The target is an XRE family transcriptional regulator.

Target sequence: MTMMHSPPHPGEVLKELYLEPLNLTITEAAKGLQIARKTLSMLVNCHAGVSAEMALKLAKAFNTTPESWLNMQQQYSLWESERAVDTSQIRTFSWPHNENEHRA

Starting nanobody sequence: EVQLVESGGGLVQPGGSLTLSCAASGFTISDYTMAWYRQAPGKKRELVAGILSDGRTYYADSVKGRFTISRDNAKNSVYLQMNSLRAEDTAVYYCAAFIPLGGSSGPGGPYWGQGTLVTVSS

Predicted complex (target, then binder):
């Protein structure tokens, strides 16, 4: 899978494809998720990511898997970091072996 | 194995119409929330329209009244009807599949297509 396009933040997905279509306010959803309203607001406004604990709560609430929420977070985090992290000078380590040993 | 393939993009004049199609293979869309996203050059990807497995829909404010998302479970396909197109609708449009409301098995999705280019220009 190539990362040629910017994936959405999982908070945007939660807001736009779950909360809004289901007519859930942040206050109602936070109560159902048993979290502080501020905690959910931070996620929905993309100021916080999805933790494993949050992924479990979202999966229960919306009949999804926790892996799906973490996969969205991973895609977003990798895309964001690839724009900022230069790996061109990172040394690729090799296992202790010599590919030419059998030829020599 | 899992694939979303968009088609129907092209060049169209302002005020014109296009229909985008998204054909899925390797999974059955009936249980998934399906969505169209778009990304214009230099901009971040934005949600355009979504359709839940129960048929409820979402539209970005910028496209309400002009775009219609639909699904055809028998053809395993999702469509985006785009009317009254404007220059600001120029973007690559991506089909996406998210884990369905109402449960699923395994760590599916999200799945993304490769995109289809829509250019609105006179």
């Amino acid at each position: 899978m190539t990362m040629m396009h910017s994936p959405p933040h999982p908070g945007e997905v939660l807001k736009e494809l779950y909360l809004e279509p289901l007519n859930l306010t942040i206050t109602e959803a936070a109560k159902g998720l048993q979290i502080a309203r501020k905690t959910l607001s931070m996620l929905v406004n993309c100021h916080a990511g999805v933790s494993a604990e949050m992924a479990l709560k979202l999966a229960k609430a919306f009949n999804t898997t926790p892996e799906s929420w973490l996969n969205m977070q991973q895609q977003y985090s990798l895309w964001e970091s690839e724009r900022a992290v230069d790996t061109s000078q990172i040394r690729t380590f090799s296992w202790p072996h010599n590919e030419n040993e059998h030829r020599a | 194995e899992v694939q979303l393939v968009e088609s129907g993009g092209g060049l169209v004049q302002p005020g014109g119409s296009l229909t985008l199609s998204c054909a899925a293979s390797g999974f059955t869309i009936s249980d998934y929330t399906m969505a169209w996203y778009r990304q214009a050059p230099g901009k971040k990807r934005e949600l355009v329209a979504g359709i839940l497995s129960d048929g409820r829909t979402y539209y970005a404010d910028s496209v309400k009244g002009r775009f219609t998302i639909s699904r055809d479970n028998a053809k395993n396909s999702v469509y985006l009807q785009m009317n009254s197109l404007r220059a600001e609708d120029t973007a690559v449009y991506y089909c996406a599949a998210f884990i369905p409301l109402g449960g699923s098995s395994g760590p599916g999705g999200p799945y993304w297509g490769q995109g289809t280019l829509v250019t609105v220009s006179s």

All structures are computed rather than measured, as is every judgment that an edit strengthens, weakens or maintains binding.

## Mutant 1: G102->R and G108->D

Two glycines in the binder's CDR3 loop receive side chains through G102->R and G108->D. Beforehand, G102 only grazes target F62 and N63, and G108 target S68. The pair is expected to help and becomes the running best. R102 lies against target N63 and T64, hydrogen bonding to both backbones, while D108 bonds to target T65 and meets E67 despite their like charges. The loop probably gains anchorage, though neither edit can be credited alone.

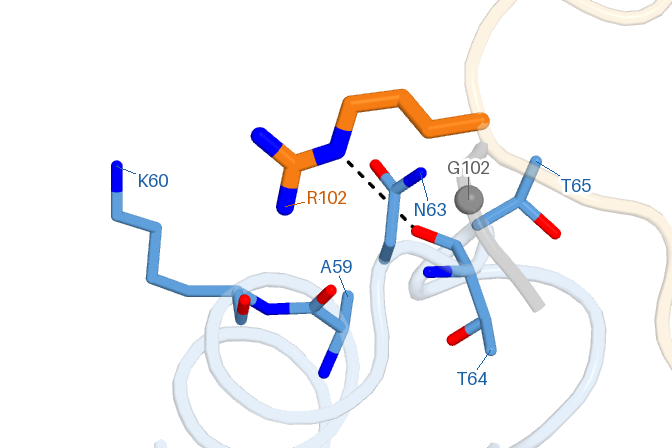
G102->R near target A59, K60, N63, T64 and T65, with the old binder laid onto the new pose (old side chain gray, new orange, target residues blue). Dashes in these pictures mark polar contacts in a single prediction; the text goes by what most predictions agree on, which may be fewer bonds.

## Mutant 2: P100->I

P100->I replaces a CDR3 proline that brushes target N63, T64, T65 and S68. Binding is expected to stay about the same, so the running best stands. I100 rests on T65 and hydrogen bonds through its backbone to T65 and S68. Losses elsewhere, including the contact of binder F98 with target M72, may offset these gains.

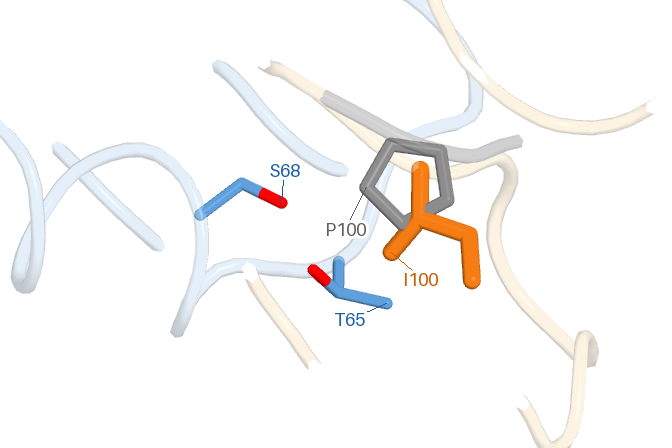
P100->I beside target T65 and S68.

## Mutant 3: T33->I and Y58->H

T33->I alters a CDR1 residue that touches target L17 and hydrogen bonds to Y18, while Y58->H alters a CDR2 residue lying against target E16 and E20. Little difference is expected, and neither edit is kept. I33 contacts L17 and Y18 without the hydrogen bond, whereas H58 bonds to E20 and reaches target P21. One polar contact seems to be traded for another.

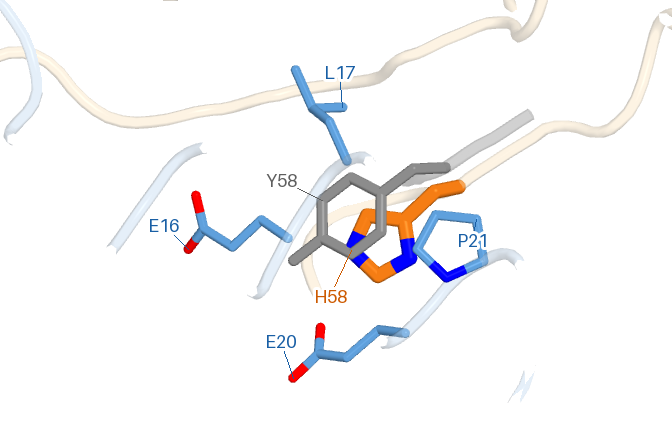
Y58->H with target E16, L17, E20 and P21.

## Mutant 4: L52->V and P110->A

L52->V shortens a CDR2 residue in marginal contact with target L17, and P110->A removes a CDR3 ring seated on target N71, M72 and Q75. Together they are expected to hurt, and both are dropped. A110 offers only a backbone hydrogen bond to Q75, and binder G109 loses its bond to N71. Lost proline packing is a plausible cause, although the valine may contribute.

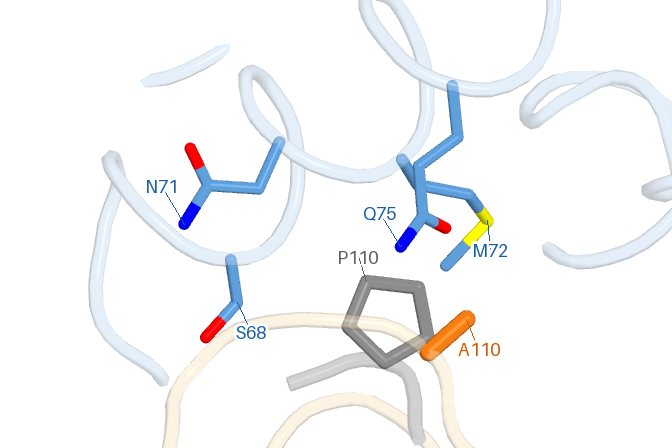
P110->A among target S68, N71, M72 and Q75.

## Mutant 5: I99->T

In CDR3, I99->T puts a smaller, polar residue where isoleucine contacts target Y18, T64, S68, W69 and M72. The edit is expected to be neutral and is not retained. T99 hydrogen bonds to Y18 and still meets T64, S68 and W69, while binder P100 gains a backbone bond to target T65. The full hydrophobic bulk of isoleucine appears dispensable.

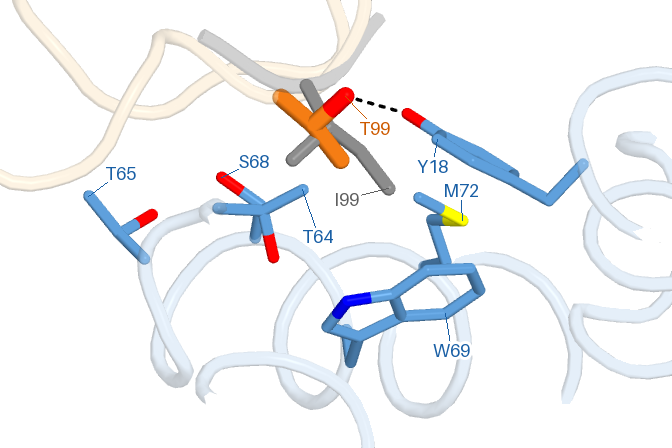
I99->T surrounded by target Y18, T64, T65, S68, W69 and M72.

## Mutant 6: R56->L and L101->H

This mutant combines R56->L in CDR2, where arginine leans on target L22, with L101->H in CDR3, where leucine skims target N63 and T64. The combination is expected to hurt, leaving the running best in place. Yet L56 touches target P21 as well as L22, and H101 hydrogen bonds to N63. These added contacts do not explain the decline.

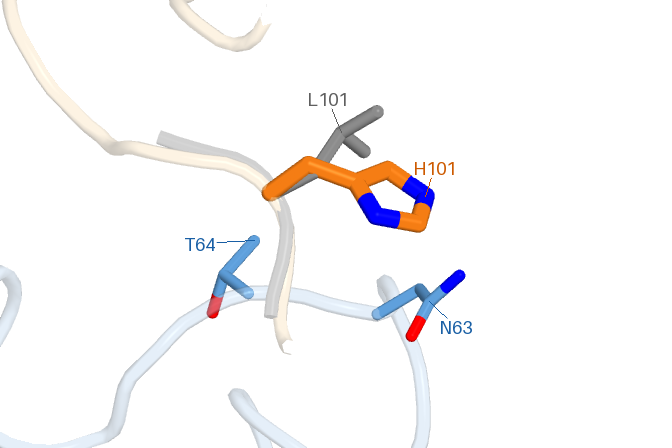
L101->H next to target N63 and T64.

## Mutant 7: P100->D and G109->Q

P100->D and G109->Q both fall in CDR3. The proline lightly touches target N63, T64, T65 and S68, and the glycine backbone hydrogen bonds to target N71. These edits are expected to hurt and are set aside. D100 makes only glancing contacts, Q109 meets N71 without the bond, and binder D108 loses its bond to T65. A change in loop shape could be responsible, arising from either edit.

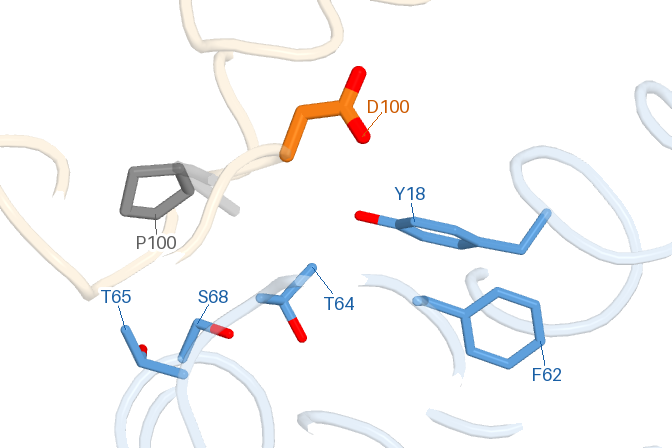
P100->D with target Y18, F62, T64, T65 and S68.

## Mutant 8: T33->V and R56->H

T33->V removes the hydroxyl from a binder residue that bonds to target Y18 and touches L17, while R56->H replaces the arginine against target L22. No appreciable change is expected, and the running best is retained. V33 contacts L17 and Y18, and H56 spans target P21 and L22. Nonpolar contact may compensate for the missing hydrogen bond.

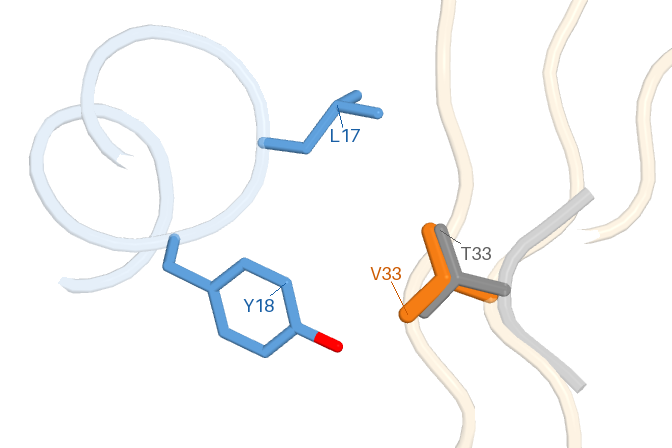
T33->V beside target L17 and Y18.

## Mutant 9: L101->A and D108->G

L101->A trims a CDR3 side chain that grazes target N63 and T64, and D108->G removes one that bonds to target T65 and touches E67. The pair is expected to hurt greatly and is discarded. No reliable pose emerges, so new contacts cannot be described. Returning to glycine may cost the loop an anchor and add flexibility, but the alanine's share is unresolved.

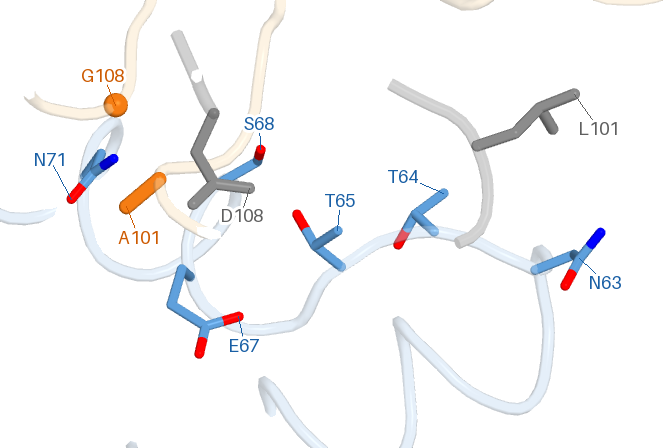
D108->G and L101->A, with the mutant laid onto the earlier design's pose, near target N63, T64, T65, E67, S68 and N71.

## Mutant 10: R102->K

R102->K preserves the charge of a binder residue that lies on target N63 and T64 and bonds to both backbones. It is expected neither to help nor to hurt, so arginine stays. K102 keeps the packing and the backbone-to-backbone bond with N63 but lacks the bond to T64, which therefore seems nonessential.

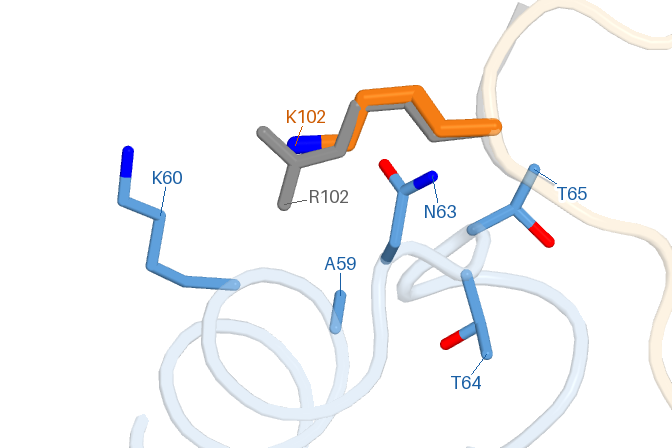
R102->K near target A59, K60, N63, T64 and T65.

## Mutant 11: D108->Q

Binder D108 hydrogen bonds to target T65 and sits close to the similarly charged E67; D108->Q removes its charge. Predicted binding holds level, and the edit is not adopted. Q108 touches both residues and bonds to target S68 as well as T65. Since neutralizing the position brings no clear gain, repulsion from E67 is probably a minor cost.

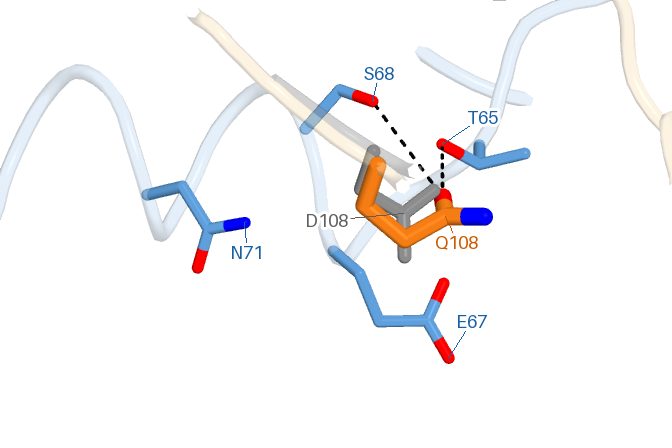
D108->Q with target T65, E67, S68 and N71.

## Mutant 12: D108->L

With D108->L, a hydrophobic side chain replaces the same aspartate against target T65 and E67. The expected effect is negligible, and aspartate remains. L108 rests on E67 with no bond to T65. That bond thus appears optional, and having a side chain here may matter more than its chemistry.

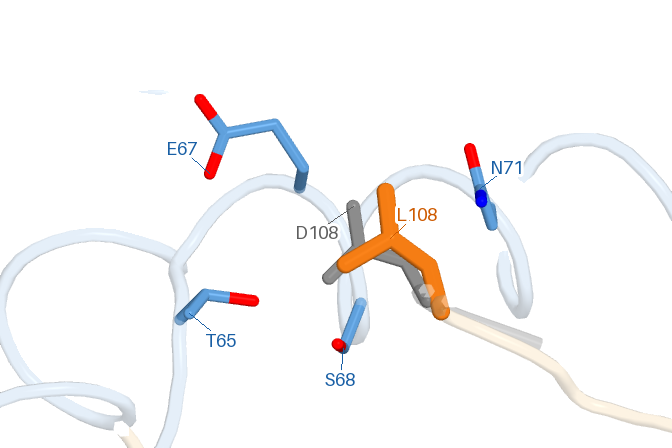
D108->L facing target T65, E67, S68 and N71.

## Mutant 13: Y58->H and R102->T

Y58->H changes the binder ring against target E16 and E20, and R102->T shortens the residue bonded to target N63 and T64. Binding is expected to be largely preserved, and neither edit is carried forward. H58 adds a hydrogen bond to E20 and contact with target P21, while T102 retains both bonds to the target backbone. Position 102 apparently needs no positive charge.

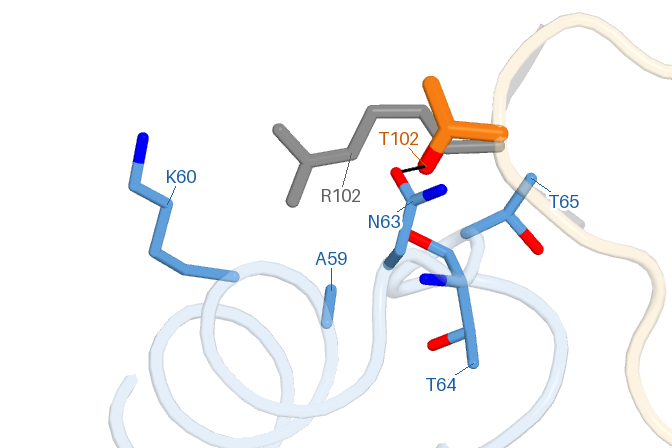
R102->T alongside target A59, K60, N63, T64 and T65.

## Mutant 14: L101->P

L101->P constrains the CDR3 backbone at a residue that scarcely reaches target N63 and T64. No real shift in binding is expected, so the running best keeps leucine. P101 is similarly peripheral, brushing target N63 and T65, which suggests that the leucine side chain supplies little direct contact of value.

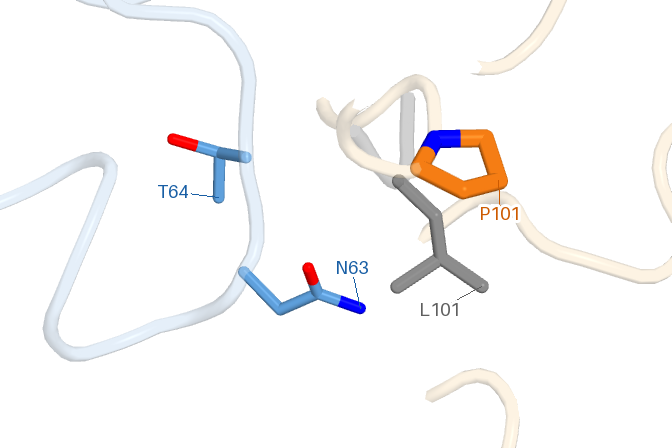
L101->P near target N63 and T64.

## Mutant 15: I99->G

I99->G deletes the CDR3 side chain that contacts target Y18, T64, S68, W69 and M72. This edit is expected to help and enters the running best. G99 merely grazes S68, while binder Y58 gains a hydrogen bond to target E20 and contact with P21; other contacts disappear, including the bond from binder T33 to Y18. The contacts alone do not explain the gain. Glycine may relieve crowding or permit a backbone shape disfavored by both isoleucine and threonine, which branch near the main chain.

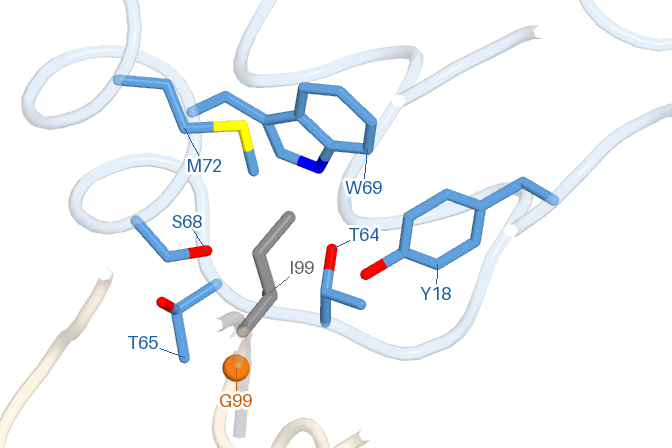
I99->G among target Y18, T64, T65, S68, W69 and M72.

## Mutant 16: G109->T

G109->T adds a branched side chain where the CDR3 backbone hydrogen bonds to target N71. The edit is expected to hurt, and glycine is kept. T109 preserves the bond, and binder R45 even gains a salt bridge to target E12, so lost contacts offer no explanation. The loop may need glycine's conformational freedom, which would also fit the earlier mutant containing G109->Q.

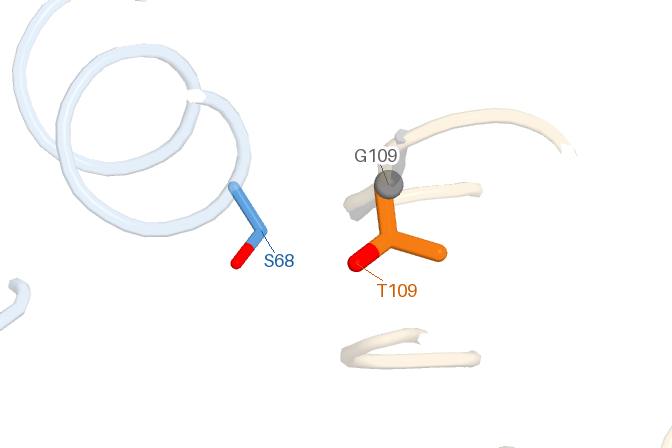
G109->T shown with target S68.

## Mutant 17: Y58->N

In the running best, binder Y58 lies against target E16, E20 and P21 and hydrogen bonds to E20. Y58->N exchanges its ring for a small amide. The exchange is expected to help, giving a new running best. N58 keeps the E20 bond and the P21 contact and adds a bond to the E16 backbone. The short amide probably suits this helical surface because it reaches a main-chain partner that neither tyrosine nor histidine engages.

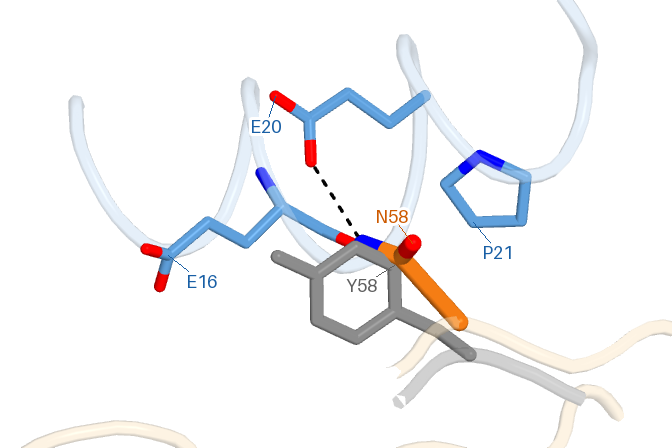
Y58->N against target E16, E20 and P21.

## Mutant 18: P110->L

P110->L substitutes leucine for the CDR3 proline on target N71, M72 and Q75. Expected binding is essentially unchanged, and proline stays. L110 touches target P8 and M72 and bonds through its backbone to Q75, while binder G109 loses its N71 bond and binder W112 its P8 contact. Unlike alanine, leucine maintains nonpolar contact with M72, which may be why it is tolerated.

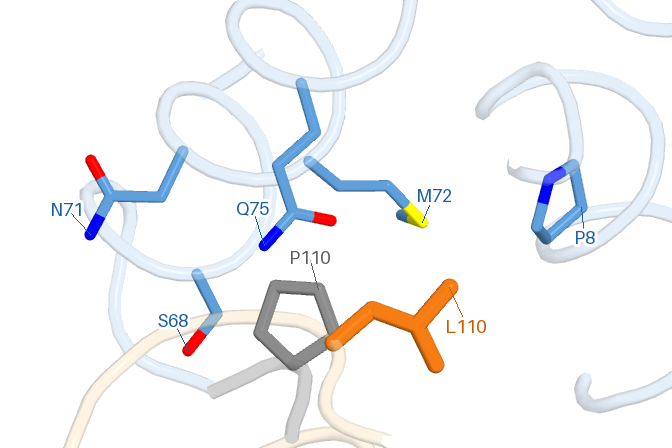
P110->L with target P8, S68, N71, M72 and Q75.

## The resulting design

The overall best carries Y58->N, I99->G, G102->R and G108->D. Its interface is modelled with confidence, and it is predicted to bind far better than the starting nanobody.

Final sequence: EVQLVESGGGLVQPGGSLTLSCAASGFTISDYTMAWYRQAPGKKRELVAGILSDGRTNYADSVKGRFTISRDNAKNSVYLQMNSLRAEDTAVYYCAAFGPLRGSSGPDGPYWGQGTLVTVSS

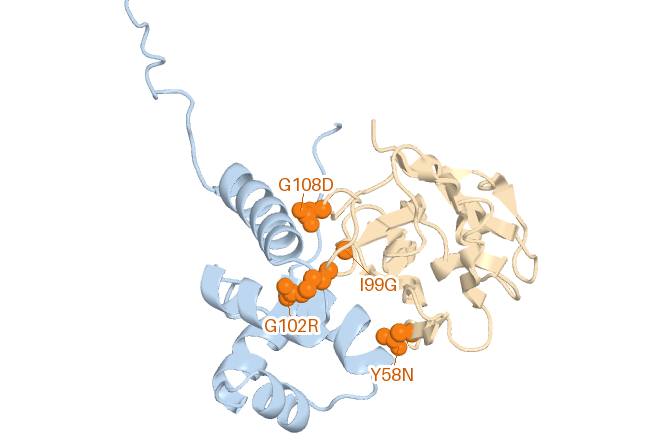
The whole final complex, with the target pale blue, the binder pale orange and side chains that differ from the start as orange spheres.

The predictions favor a binder that covers the target's nonpolar residues: binder F98 on V13, L17 and M72, binder T33 and L47 on L17, binder L52 on P21 and L22, and binder Y37 and W112 on P8. Framework K44 adds a salt bridge to target E12. Most of these positions are never edited, so their importance is inferred from the structures.

Among edited binder positions, the predictions favor a short amide at 58 facing target E16 and E20, glycine at 99 and 109, and proline or leucine at 110 against target M72. Positions 102 and 108 gain jointly from having side chains, with broad tolerance: arginine, lysine or threonine at 102 supports the backbone bond to target N63, and aspartate, glutamine or leucine serves at 108.

The predictions disfavor threonine at 109 and, as pairs, L52->V with P110->A, R56->L with L101->H, P100->D with G109->Q, and especially L101->A with D108->G. They also caution against adding contacts for their own sake, since this target appears to reward the fit of CDR3 more than its bulk.